# Reading a Glutaredoxin Surface: Worked Problems in Antibody Design

## The chemical problem

The target is a glutaredoxin family protein from Gammaproteobacteria, a family of small proteins best known for thiol-disulfide chemistry. The site mixes several kinds of surface. A strand presents L65, V66 and L67, and the loop after it carries the aromatic residues Y69 and F70. Around this greasy centre sit charges of both signs: R64 and R75 on one side, E72 in the loop, and K50, R51 and D55 on a helix. A binder has to cover the hydrophobic part and also answer the charges.

Target sequence: MAAAALQLFSRRGCHLCEDFERALQAWLEVHAPGLALEVIDIDGDEDLRKRYNADVPLLMLGDRLVLQYFFESDRMAQVVRQHV

The binder is an antibody Fv, a heavy-chain and a light-chain variable domain. Numbering is sequential along each chain as shown.

Starting design: VH: QVQLVQSGAEVKKPGSSVKVSCKASGGIISDYLISWVRQAPGQGLEWMGWIIPIDGTTNYAQKFQGRVIITADESSNTAYMELNSLKSEDTAVYYCAKDDPYWKDGEVRPLNGALDIWGQGTMVTVSS VL: DIVLTQTPLSLPVSLGDQASISCRSSQSLVNEYGFTLLHWYLQKPGQSPKLLIYKVSNQYSGVPDRFSGSGSGTDFTLKISRVEAEDLGVYFCSQGLEDGPFTFGAGTKLELK

Predicted complex (target, then binder):
């Protein structure tokens, strides 16, 4: 059972996405530097764009929705603590 | 994929209470918002209320305020809906359904109000 | 409470027809972040409702491309480009504004003529 990586579904030119990614990366660097993050540009794949167009930024851990739209550190800590 | 499995059908007399369970499998109920929605025979859908299990916050439709109690037990991964003082017009199929919560500024609230996973429904019949 | 008015209440069709269902809200469904919280469900006979479209136009996972949603403000439409037998049932719009109360339209029964 390999630990799933965090997946951030995102879009270029999206201010919310840029703010979210910045906050998330800063948080991970301090609190969970070993936890992998994959940033997925939904506009690079038509199926992803259709599926997530109105949902970005969206942070998933496997099938688990972690956060959407805004970064929130208490939720992030909760999920990481439960996963690890 | 998360599944919501509800308790079985019930036949009740007027004035009594019913408590319907909704167990999550394949997911963690504390990650969700759970709504209860009912449907009288041949009728539409009626939202009754929701619970956010992680902090126990509830919100009830005004029509049911004072008669409905929605709870959750994280250890059993189960939500419950109790409806008191039953009347014949409470005869309906009762559904639990999941939404995702919204996390901002230390609060947890409904994200979209979109119910993406539904239980199979529990028929509650109220008759003399 | 926000009232959602669906028209028509009954929609007889032949397989292969286009179908269009309207939902009108008594007030704007746009929240403070600019998201429009109007959703569509299909309930087939003897089954639980299933989410088709959320936030006006976003197809839920696994929903066929023949289903599309549109609209803005208070007027919304669900379209089915080519009705198939598995599409028969009752369609509900719903709104999820803020903390509730959440409400549903009365339903539109899509049935063979």

Every structure and every binding outcome here comes from computation; nothing has been measured. Each variant is built from the best design so far and compared with it, and its substitutions are carried forward only if it is predicted to do better.

## CDR-L1 and CDR-H3 over the hydrophobic centre

Q: Light-chain F35, in CDR-L1, packs against target Y69. Is binding to the target diminished in the F to Y at position 35 variant?

A: No, predicted binding is undiminished, at about the same level, and the best design so far keeps F35. Y35 packs against Y69 just as F35 does. The likely reason is that the aromatic ring is retained, and the added hydroxyl brings no new contact.

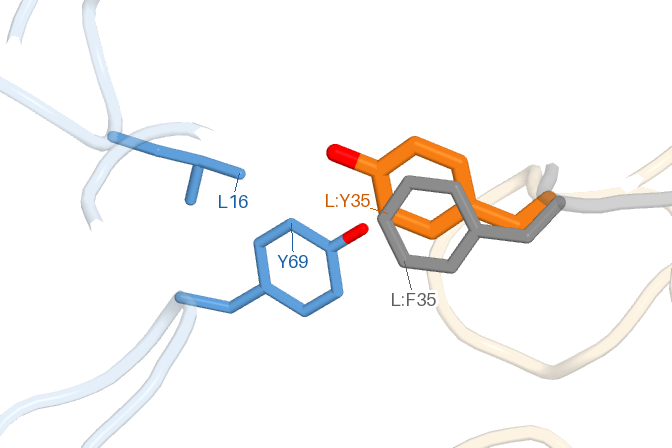
Light-chain F35Y near target L16 and Y69, with the old side chain in gray, the new one in orange and the target's residues in blue. Dashes in these pictures mark polar contacts in a single prediction; the description keeps to bonds found in a majority of the models.

Q: Heavy-chain W103, in CDR-H3, packs on target L67, E72 and R75. Where does the W to E at position 103 variant land relative to the best design so far?

A: Far below it, by prediction, so W103 stays. The model cannot place E103 reliably, which leaves no new contacts to compare. A plausible reason is the loss of a broad aromatic surface: glutamate is smaller, and its charge suits neither L67 nor the like-charged E72.

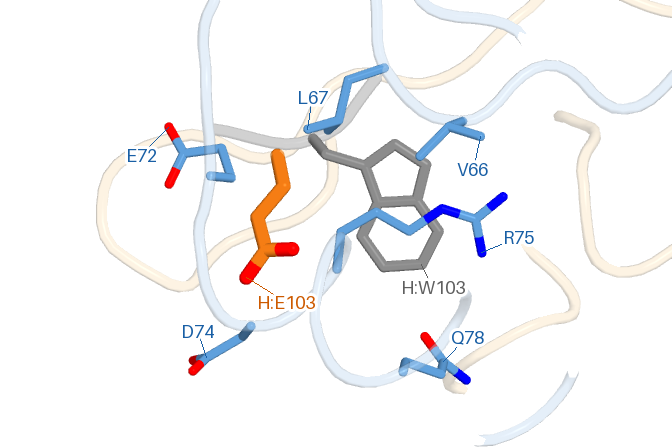
Heavy-chain W103E, with target V66, L67, E72, D74, R75 and Q78.

Q: Two substitutions come together: heavy-chain D to N at position 100, in CDR-H3 against target L65, and light-chain Y to W at position 33, in CDR-L1 against target F70. What happens to binding of the target?

A: It probably improves, and both substitutions are carried forward. N100 touches L65 only lightly, where D100 packed on it; W33 still packs on F70. Asparagine removes a charge beside a hydrophobic residue, and tryptophan offers F70 a larger aromatic surface. Either could help, but the pair was not separated.

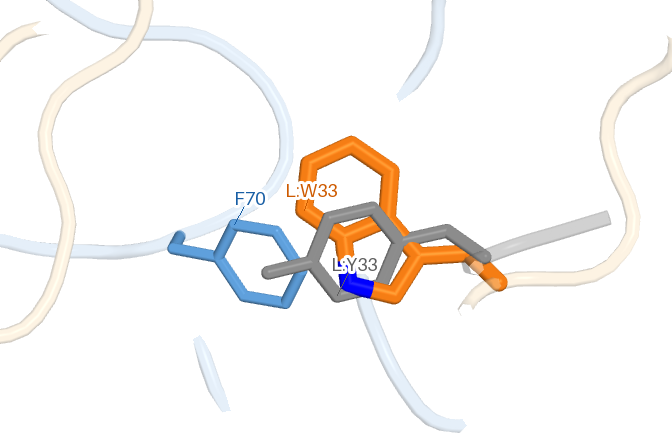
Light-chain Y33W beside target F70.

## Heavy-chain position 106, beside E72

Q: Heavy-chain G106, in CDR-H3, makes only slight contact with target E72. Is binding to the target diminished in the G to P at position 106 variant?

A: Yes, severely diminished in the prediction, and G106 is kept. P106 has no dependable modelled position. Since glycine is the most flexible residue and proline among the most rigid, the loop probably cannot keep the shape it needs.

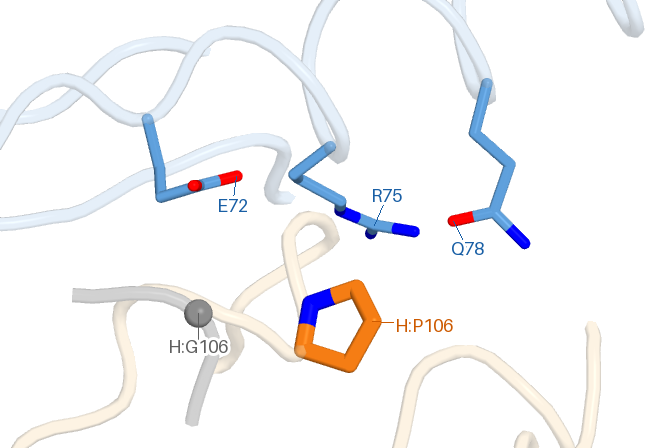
Heavy-chain G106P, laid onto the earlier design's pose, with target E72, R75 and Q78.

Q: Where does the G to S at position 106 variant land relative to the best design so far?

A: On par, by prediction, so glycine remains. S106 is modelled with a hydrogen bond from its backbone to target E72 and another hydrogen bond to D74. These look like gains, yet the predicted binding does not rise, and the contacts do not say why. A small polar side chain at least appears to be tolerated.

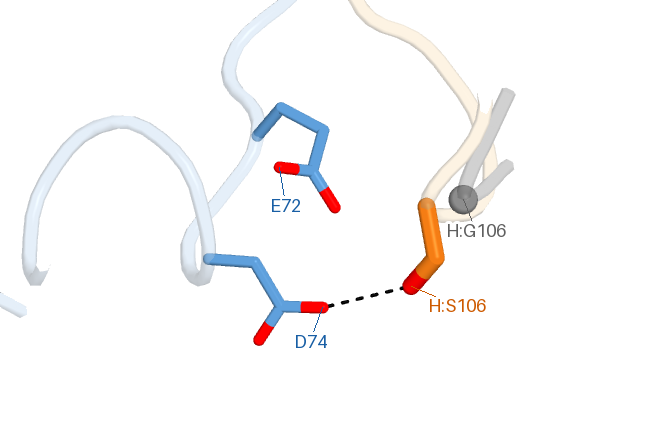
Heavy-chain G106S, with target E72 and D74.

## From CDR-H2 to the light chain

Q: Three substitutions are combined: heavy-chain I to V at position 54, in CDR-H2 on target Q78; heavy-chain N to G at position 100, lightly touching L65; and light-chain F to P at position 35, on Y69. What happens to binding of the target?

A: It probably deteriorates sharply, and none of the three is kept. No new side chain is placed with confidence. Proline removes the aromatic ring facing Y69 and stiffens CDR-L1, which makes it a reasonable suspect, but the blame cannot be assigned within the trio.

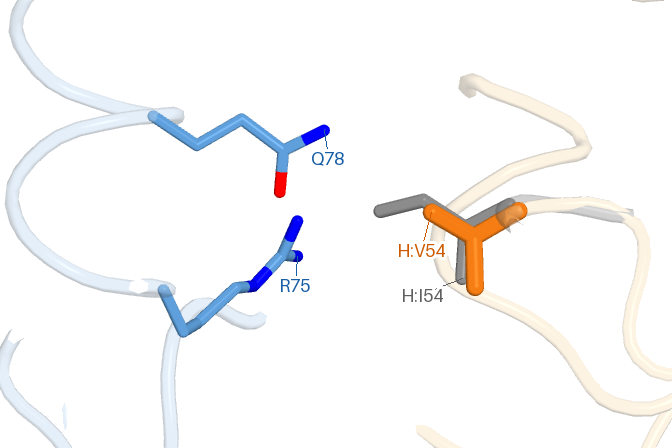
Heavy-chain I54V, laid onto the earlier design's pose, with target R75 and Q78.

Q: Heavy-chain W to Q at position 103 is joined by light-chain F to W at position 35 and light-chain S to D at position 61, a CDR-L2 residue that grazes target R51. Is binding to the target diminished in this variant?

A: Yes, greatly diminished, according to the prediction, and the best design so far is unchanged. The model gives no trustworthy position for any of the three. Q103 gives up the aromatic surface over L67, E72 and R75, which may matter most, though D61 and W35 were never tested apart from it.

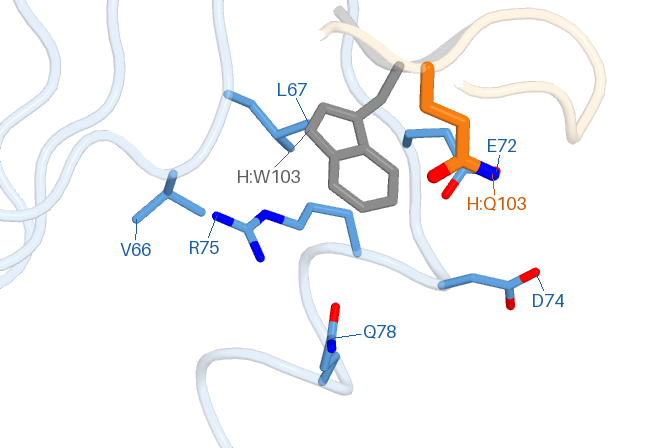
Heavy-chain W103Q, laid onto the earlier design's pose, with target V66, L67, E72, D74, R75 and Q78.

Q: Heavy-chain D31, in CDR-H1, packs on target R64 and forms salt bridges with R64 and R75. Where does the D to Q at position 31 variant land relative to the best design so far?

A: Far below it in predicted binding, and D31 stays. Q31 still packs on R64, but both salt bridges vanish, as neutral glutamine cannot pair with the arginines' positive charge. Contacts from heavy-chain I28 to R64 and I54 to Q78 disappear too. The lost charge is the likeliest cause.

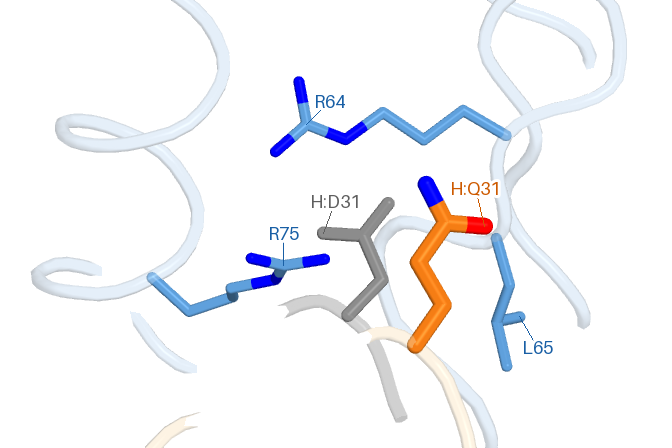
Heavy-chain D31Q, with target R64, L65 and R75.

Q: Heavy-chain Y102, in CDR-H3, now makes only light contact with target F70. What happens to binding of the target when the binder carries Y to L at position 102?

A: Binding probably improves, and L102 joins the best design so far. L102 packs on F70 where Y102 had little hold. Leucine is wholly hydrophobic and has no hydroxyl to accommodate, which probably suits an aromatic neighbour.

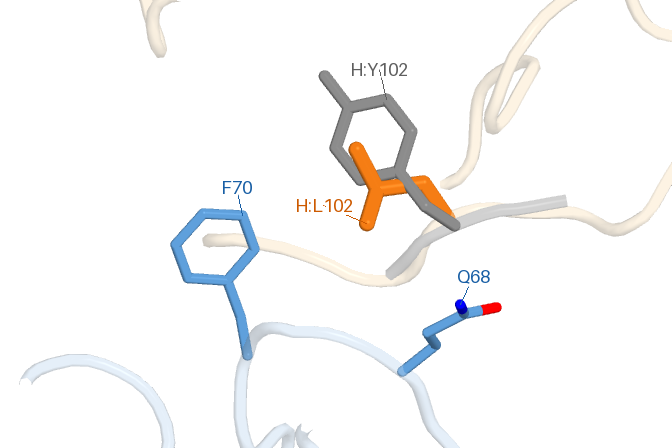
Heavy-chain Y102L, with target Q68 and F70.

Q: Three substitutions arrive together: heavy-chain I to H at position 54, on target Q78; heavy-chain D to E at position 99; and light-chain T to S at position 36. The last two positions have no steady contact with the target. Is binding to the target diminished?

A: No; the prediction has it enhanced, and all three are carried forward. The contacts do not explain this. H54 touches Q78 more lightly than I54 did, E99 and S36 gain no steady contact, and light-chain F35 loses its packing on Y69. The gain belongs to the set, not to any one member.

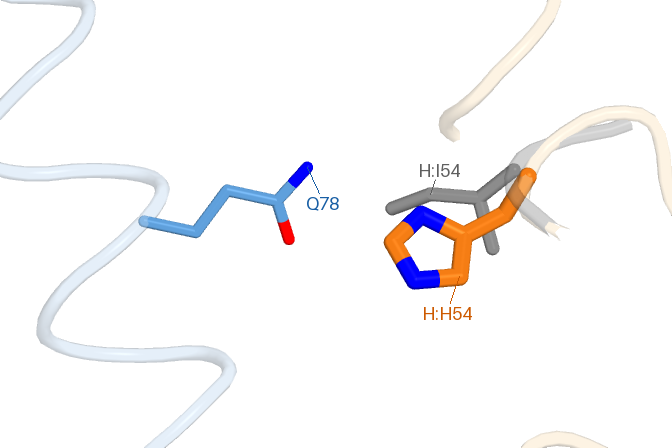
Heavy-chain I54H, with target Q78.

## The core of CDR-H3 and its neighbours

Q: Heavy-chain I to Y at position 28, in CDR-H1 on target R64, is paired with heavy-chain W to V at position 103, on L67 and R75. Where does this variant land relative to the best design so far?

A: Far below it, as predicted, and neither substitution is kept. Y28 still packs on R64. V103 holds L67 and touches E72, but loses R75. Valine is much smaller than tryptophan and probably covers too little surface, though a part played by Y28 cannot be excluded.

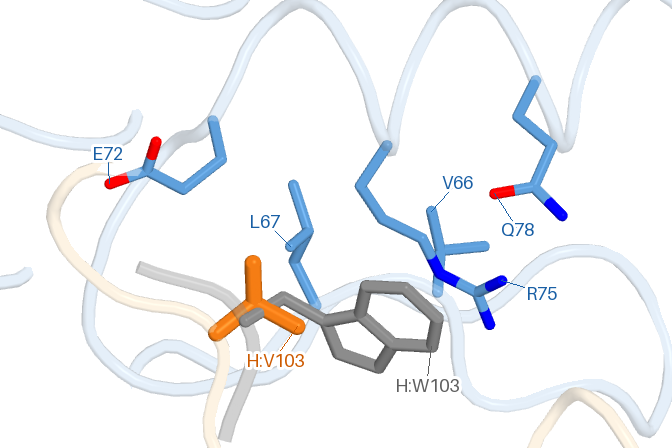
Heavy-chain W103V, with target V66, L67, E72, R75 and Q78.

Q: Heavy-chain L to I at position 111, in CDR-H3 on target Y69, is combined with light-chain Y to I at position 54, a framework residue that packs on D55 and hydrogen-bonds to it. What happens to binding of the target?

A: It probably deteriorates badly, and both original residues stay. I111 packs on Y69 and also Q68, while I54 has no steady contact. An isoleucine side chain cannot hydrogen-bond to D55, so the light-chain change is a natural suspect. The backbone hydrogen bond from heavy-chain G106 to E72 is lost as well, and the two substitutions remain unseparated.

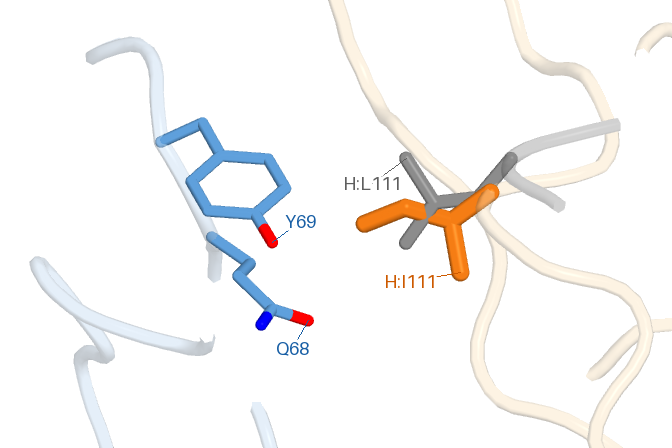
Heavy-chain L111I, with target Q68 and Y69.

Q: Heavy-chain N100 now packs on target L65. Is binding to the target diminished in the N to L at position 100 variant?

A: Yes, heavily diminished in the prediction, and N100 stays. One might expect leucine to welcome a leucine, yet L100 cannot be placed with confidence. As the two side chains are similar in size, the loss of polarity is the probable difference.

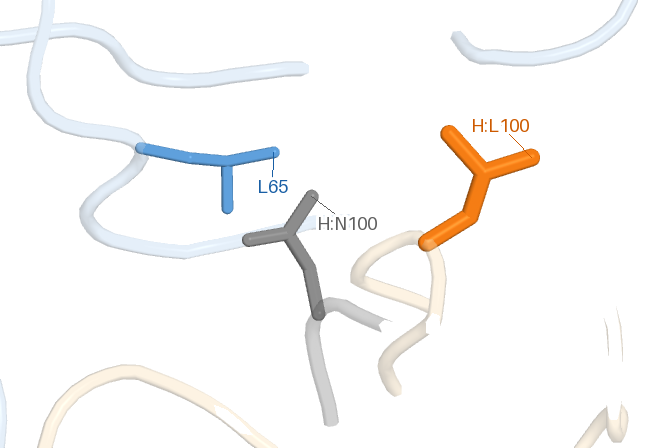
Heavy-chain N100L, laid onto the earlier design's pose, with target L65.

Q: Heavy-chain W to Y at position 103, heavy-chain L to I at position 111 and light-chain F to Y at position 35 are made together. Where does the variant land relative to the best design so far?

A: Below it, by a plain predicted margin, so all three are dropped. Y103 packs on L67, E72 and R75, and I111 on Q68 and Y69; light-chain position 35 has no steady contact before or after. The backbone hydrogen bond from G106 to E72 disappears. Tyrosine's smaller ring may cover less than tryptophan's, but the combination hides each share.

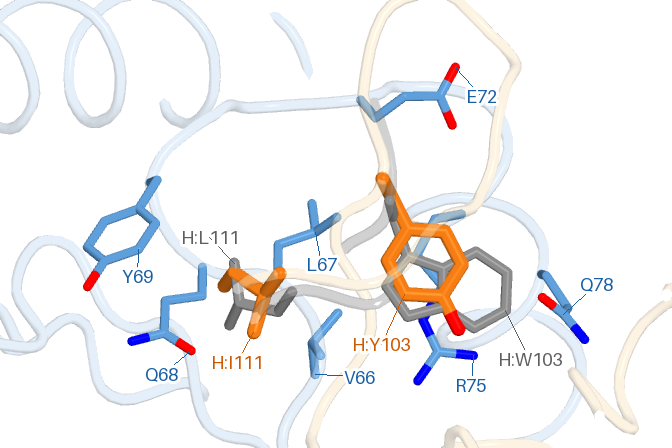
Heavy-chain W103Y and L111I, with target V66, L67, Q68, Y69, E72, R75 and Q78.

## The interface edge and the arginine pair

Q: Light-chain V30, in CDR-L1, has no steady contact with the target. What happens to binding of the target when the binder carries V to L at position 30?

A: Binding probably stays about level, and V30 is retained. L30 makes no steady contact either. Exchanging one hydrophobic side chain for another away from the target would be expected to change little.

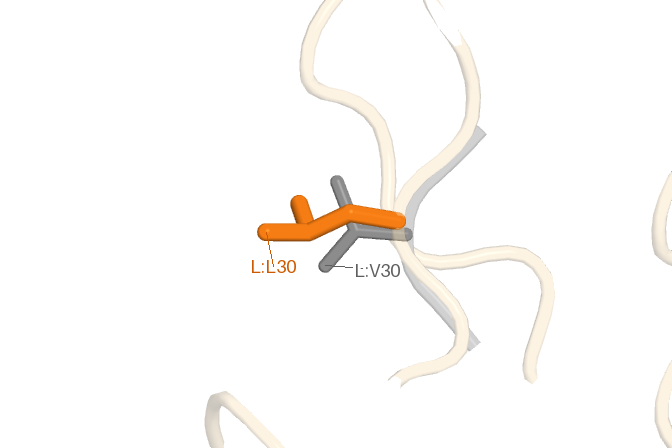
Light-chain V30L, with no target residue close enough to be drawn.

Q: Three heavy-chain substitutions are combined: D to Y at position 31, on target R64 and R75; N to F at position 100, on L65; and D to S at position 105, which lightly touches E72. Is binding to the target diminished?

A: Yes, very much so in the prediction, and none is kept. No replacement has a reliable modelled position. Y31 lacks the negative charge that pairs with the two arginines, a likely contributor, but F100 and S105 changed at the same time.

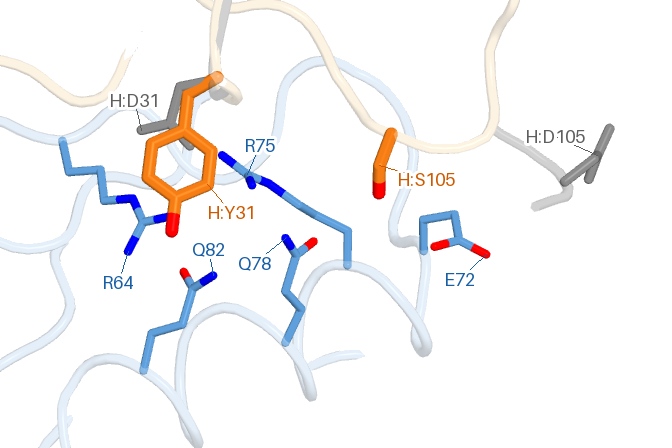
Heavy-chain D31Y and D105S, laid onto the earlier design's pose, with target R64, E72, R75, Q78 and Q82.

Q: Heavy-chain D to E at position 31 is paired with heavy-chain L to A at position 111, on target Y69. Where does this variant land relative to the best design so far?

A: Far below it, on prediction, and both substitutions are dropped. E31 keeps the salt bridges with R64 and R75, whereas A111 loses Y69. Light-chain F35 gains packing on A54, and light-chain K55 a salt bridge with D55, but heavy-chain I28 lets go of R64. Alanine is probably too small to reach Y69, though E31 is not cleared.

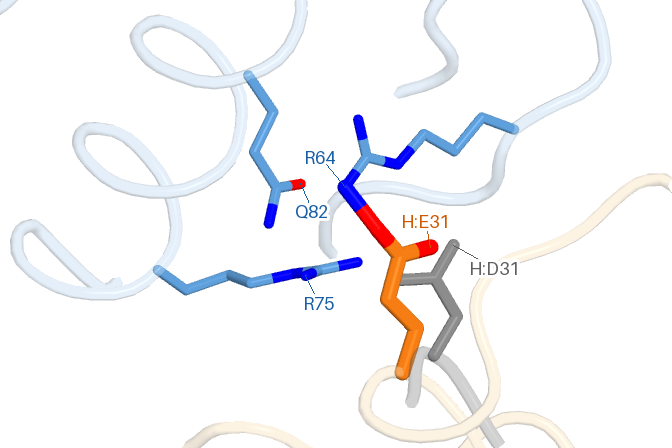
Heavy-chain D31E, with target R64, R75 and Q82.

## The design that stands at the end

The overall best is the variant that brought in H54, E99 and S36, built on the earlier N100, W33 and L102. Its predicted binding is far better than that of the starting design.

Final design: VH: QVQLVQSGAEVKKPGSSVKVSCKASGGIISDYLISWVRQAPGQGLEWMGWIIPHDGTTNYAQKFQGRVIITADESSNTAYMELNSLKSEDTAVYYCAKENPLWKDGEVRPLNGALDIWGQGTMVTVSS VL: DIVLTQTPLSLPVSLGDQASISCRSSQSLVNEWGFSLLHWYLQKPGQSPKLLIYKVSNQYSGVPDRFSGSGSGTDFTLKISRVEAEDLGVYFCSQGLEDGPFTFGAGTKLELK

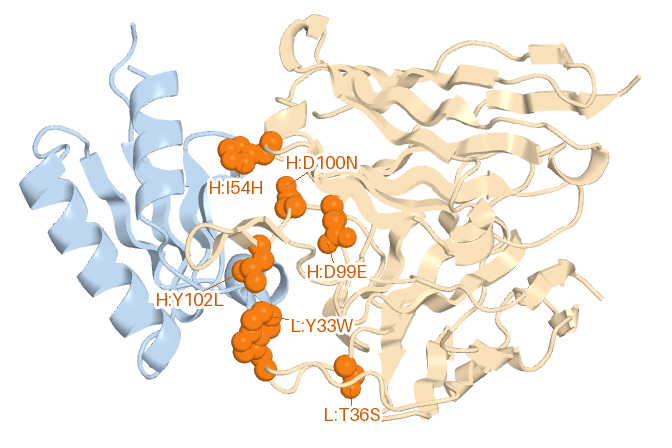
The whole final complex, with the target in pale blue, the binder in pale orange and the side chains that differ from the start as orange spheres.

## What this target wants from a binder

The predictions favor a negative charge at heavy-chain position 31, facing R64 and R75. Neutral glutamine alone costs a great deal; glutamate keeps the salt bridges, but was tried only beside another change.

Heavy-chain position 103 favors tryptophan over L67 and R75. Glutamate alone is predicted to be far worse, and glutamine, valine and tyrosine all sit in variants that lose ground, though always in company.

Around the aromatic loop, the predictions favor leucine at heavy-chain 102 against F70. Light-chain tryptophan 33 also packs there, but its benefit is not separable from that of N100. Leucine at heavy-chain 111 packs on Y69, and no variant replacing it does well, although each carried other changes.

Heavy-chain position 100 favors polar asparagine even beside L65; leucine there is strongly disfavored. At position 106, glycine or serine is acceptable in the predictions, and proline is to be avoided. Light-chain Y54 is worth keeping for its hydrogen bond to D55, with the caution that its loss was tested only alongside another substitution.

The broader lesson is to match charge to the arginines and broad or greasy side chains to the hydrophobic centre, and not to assume that a hydrophobic neighbour always calls for a hydrophobic partner.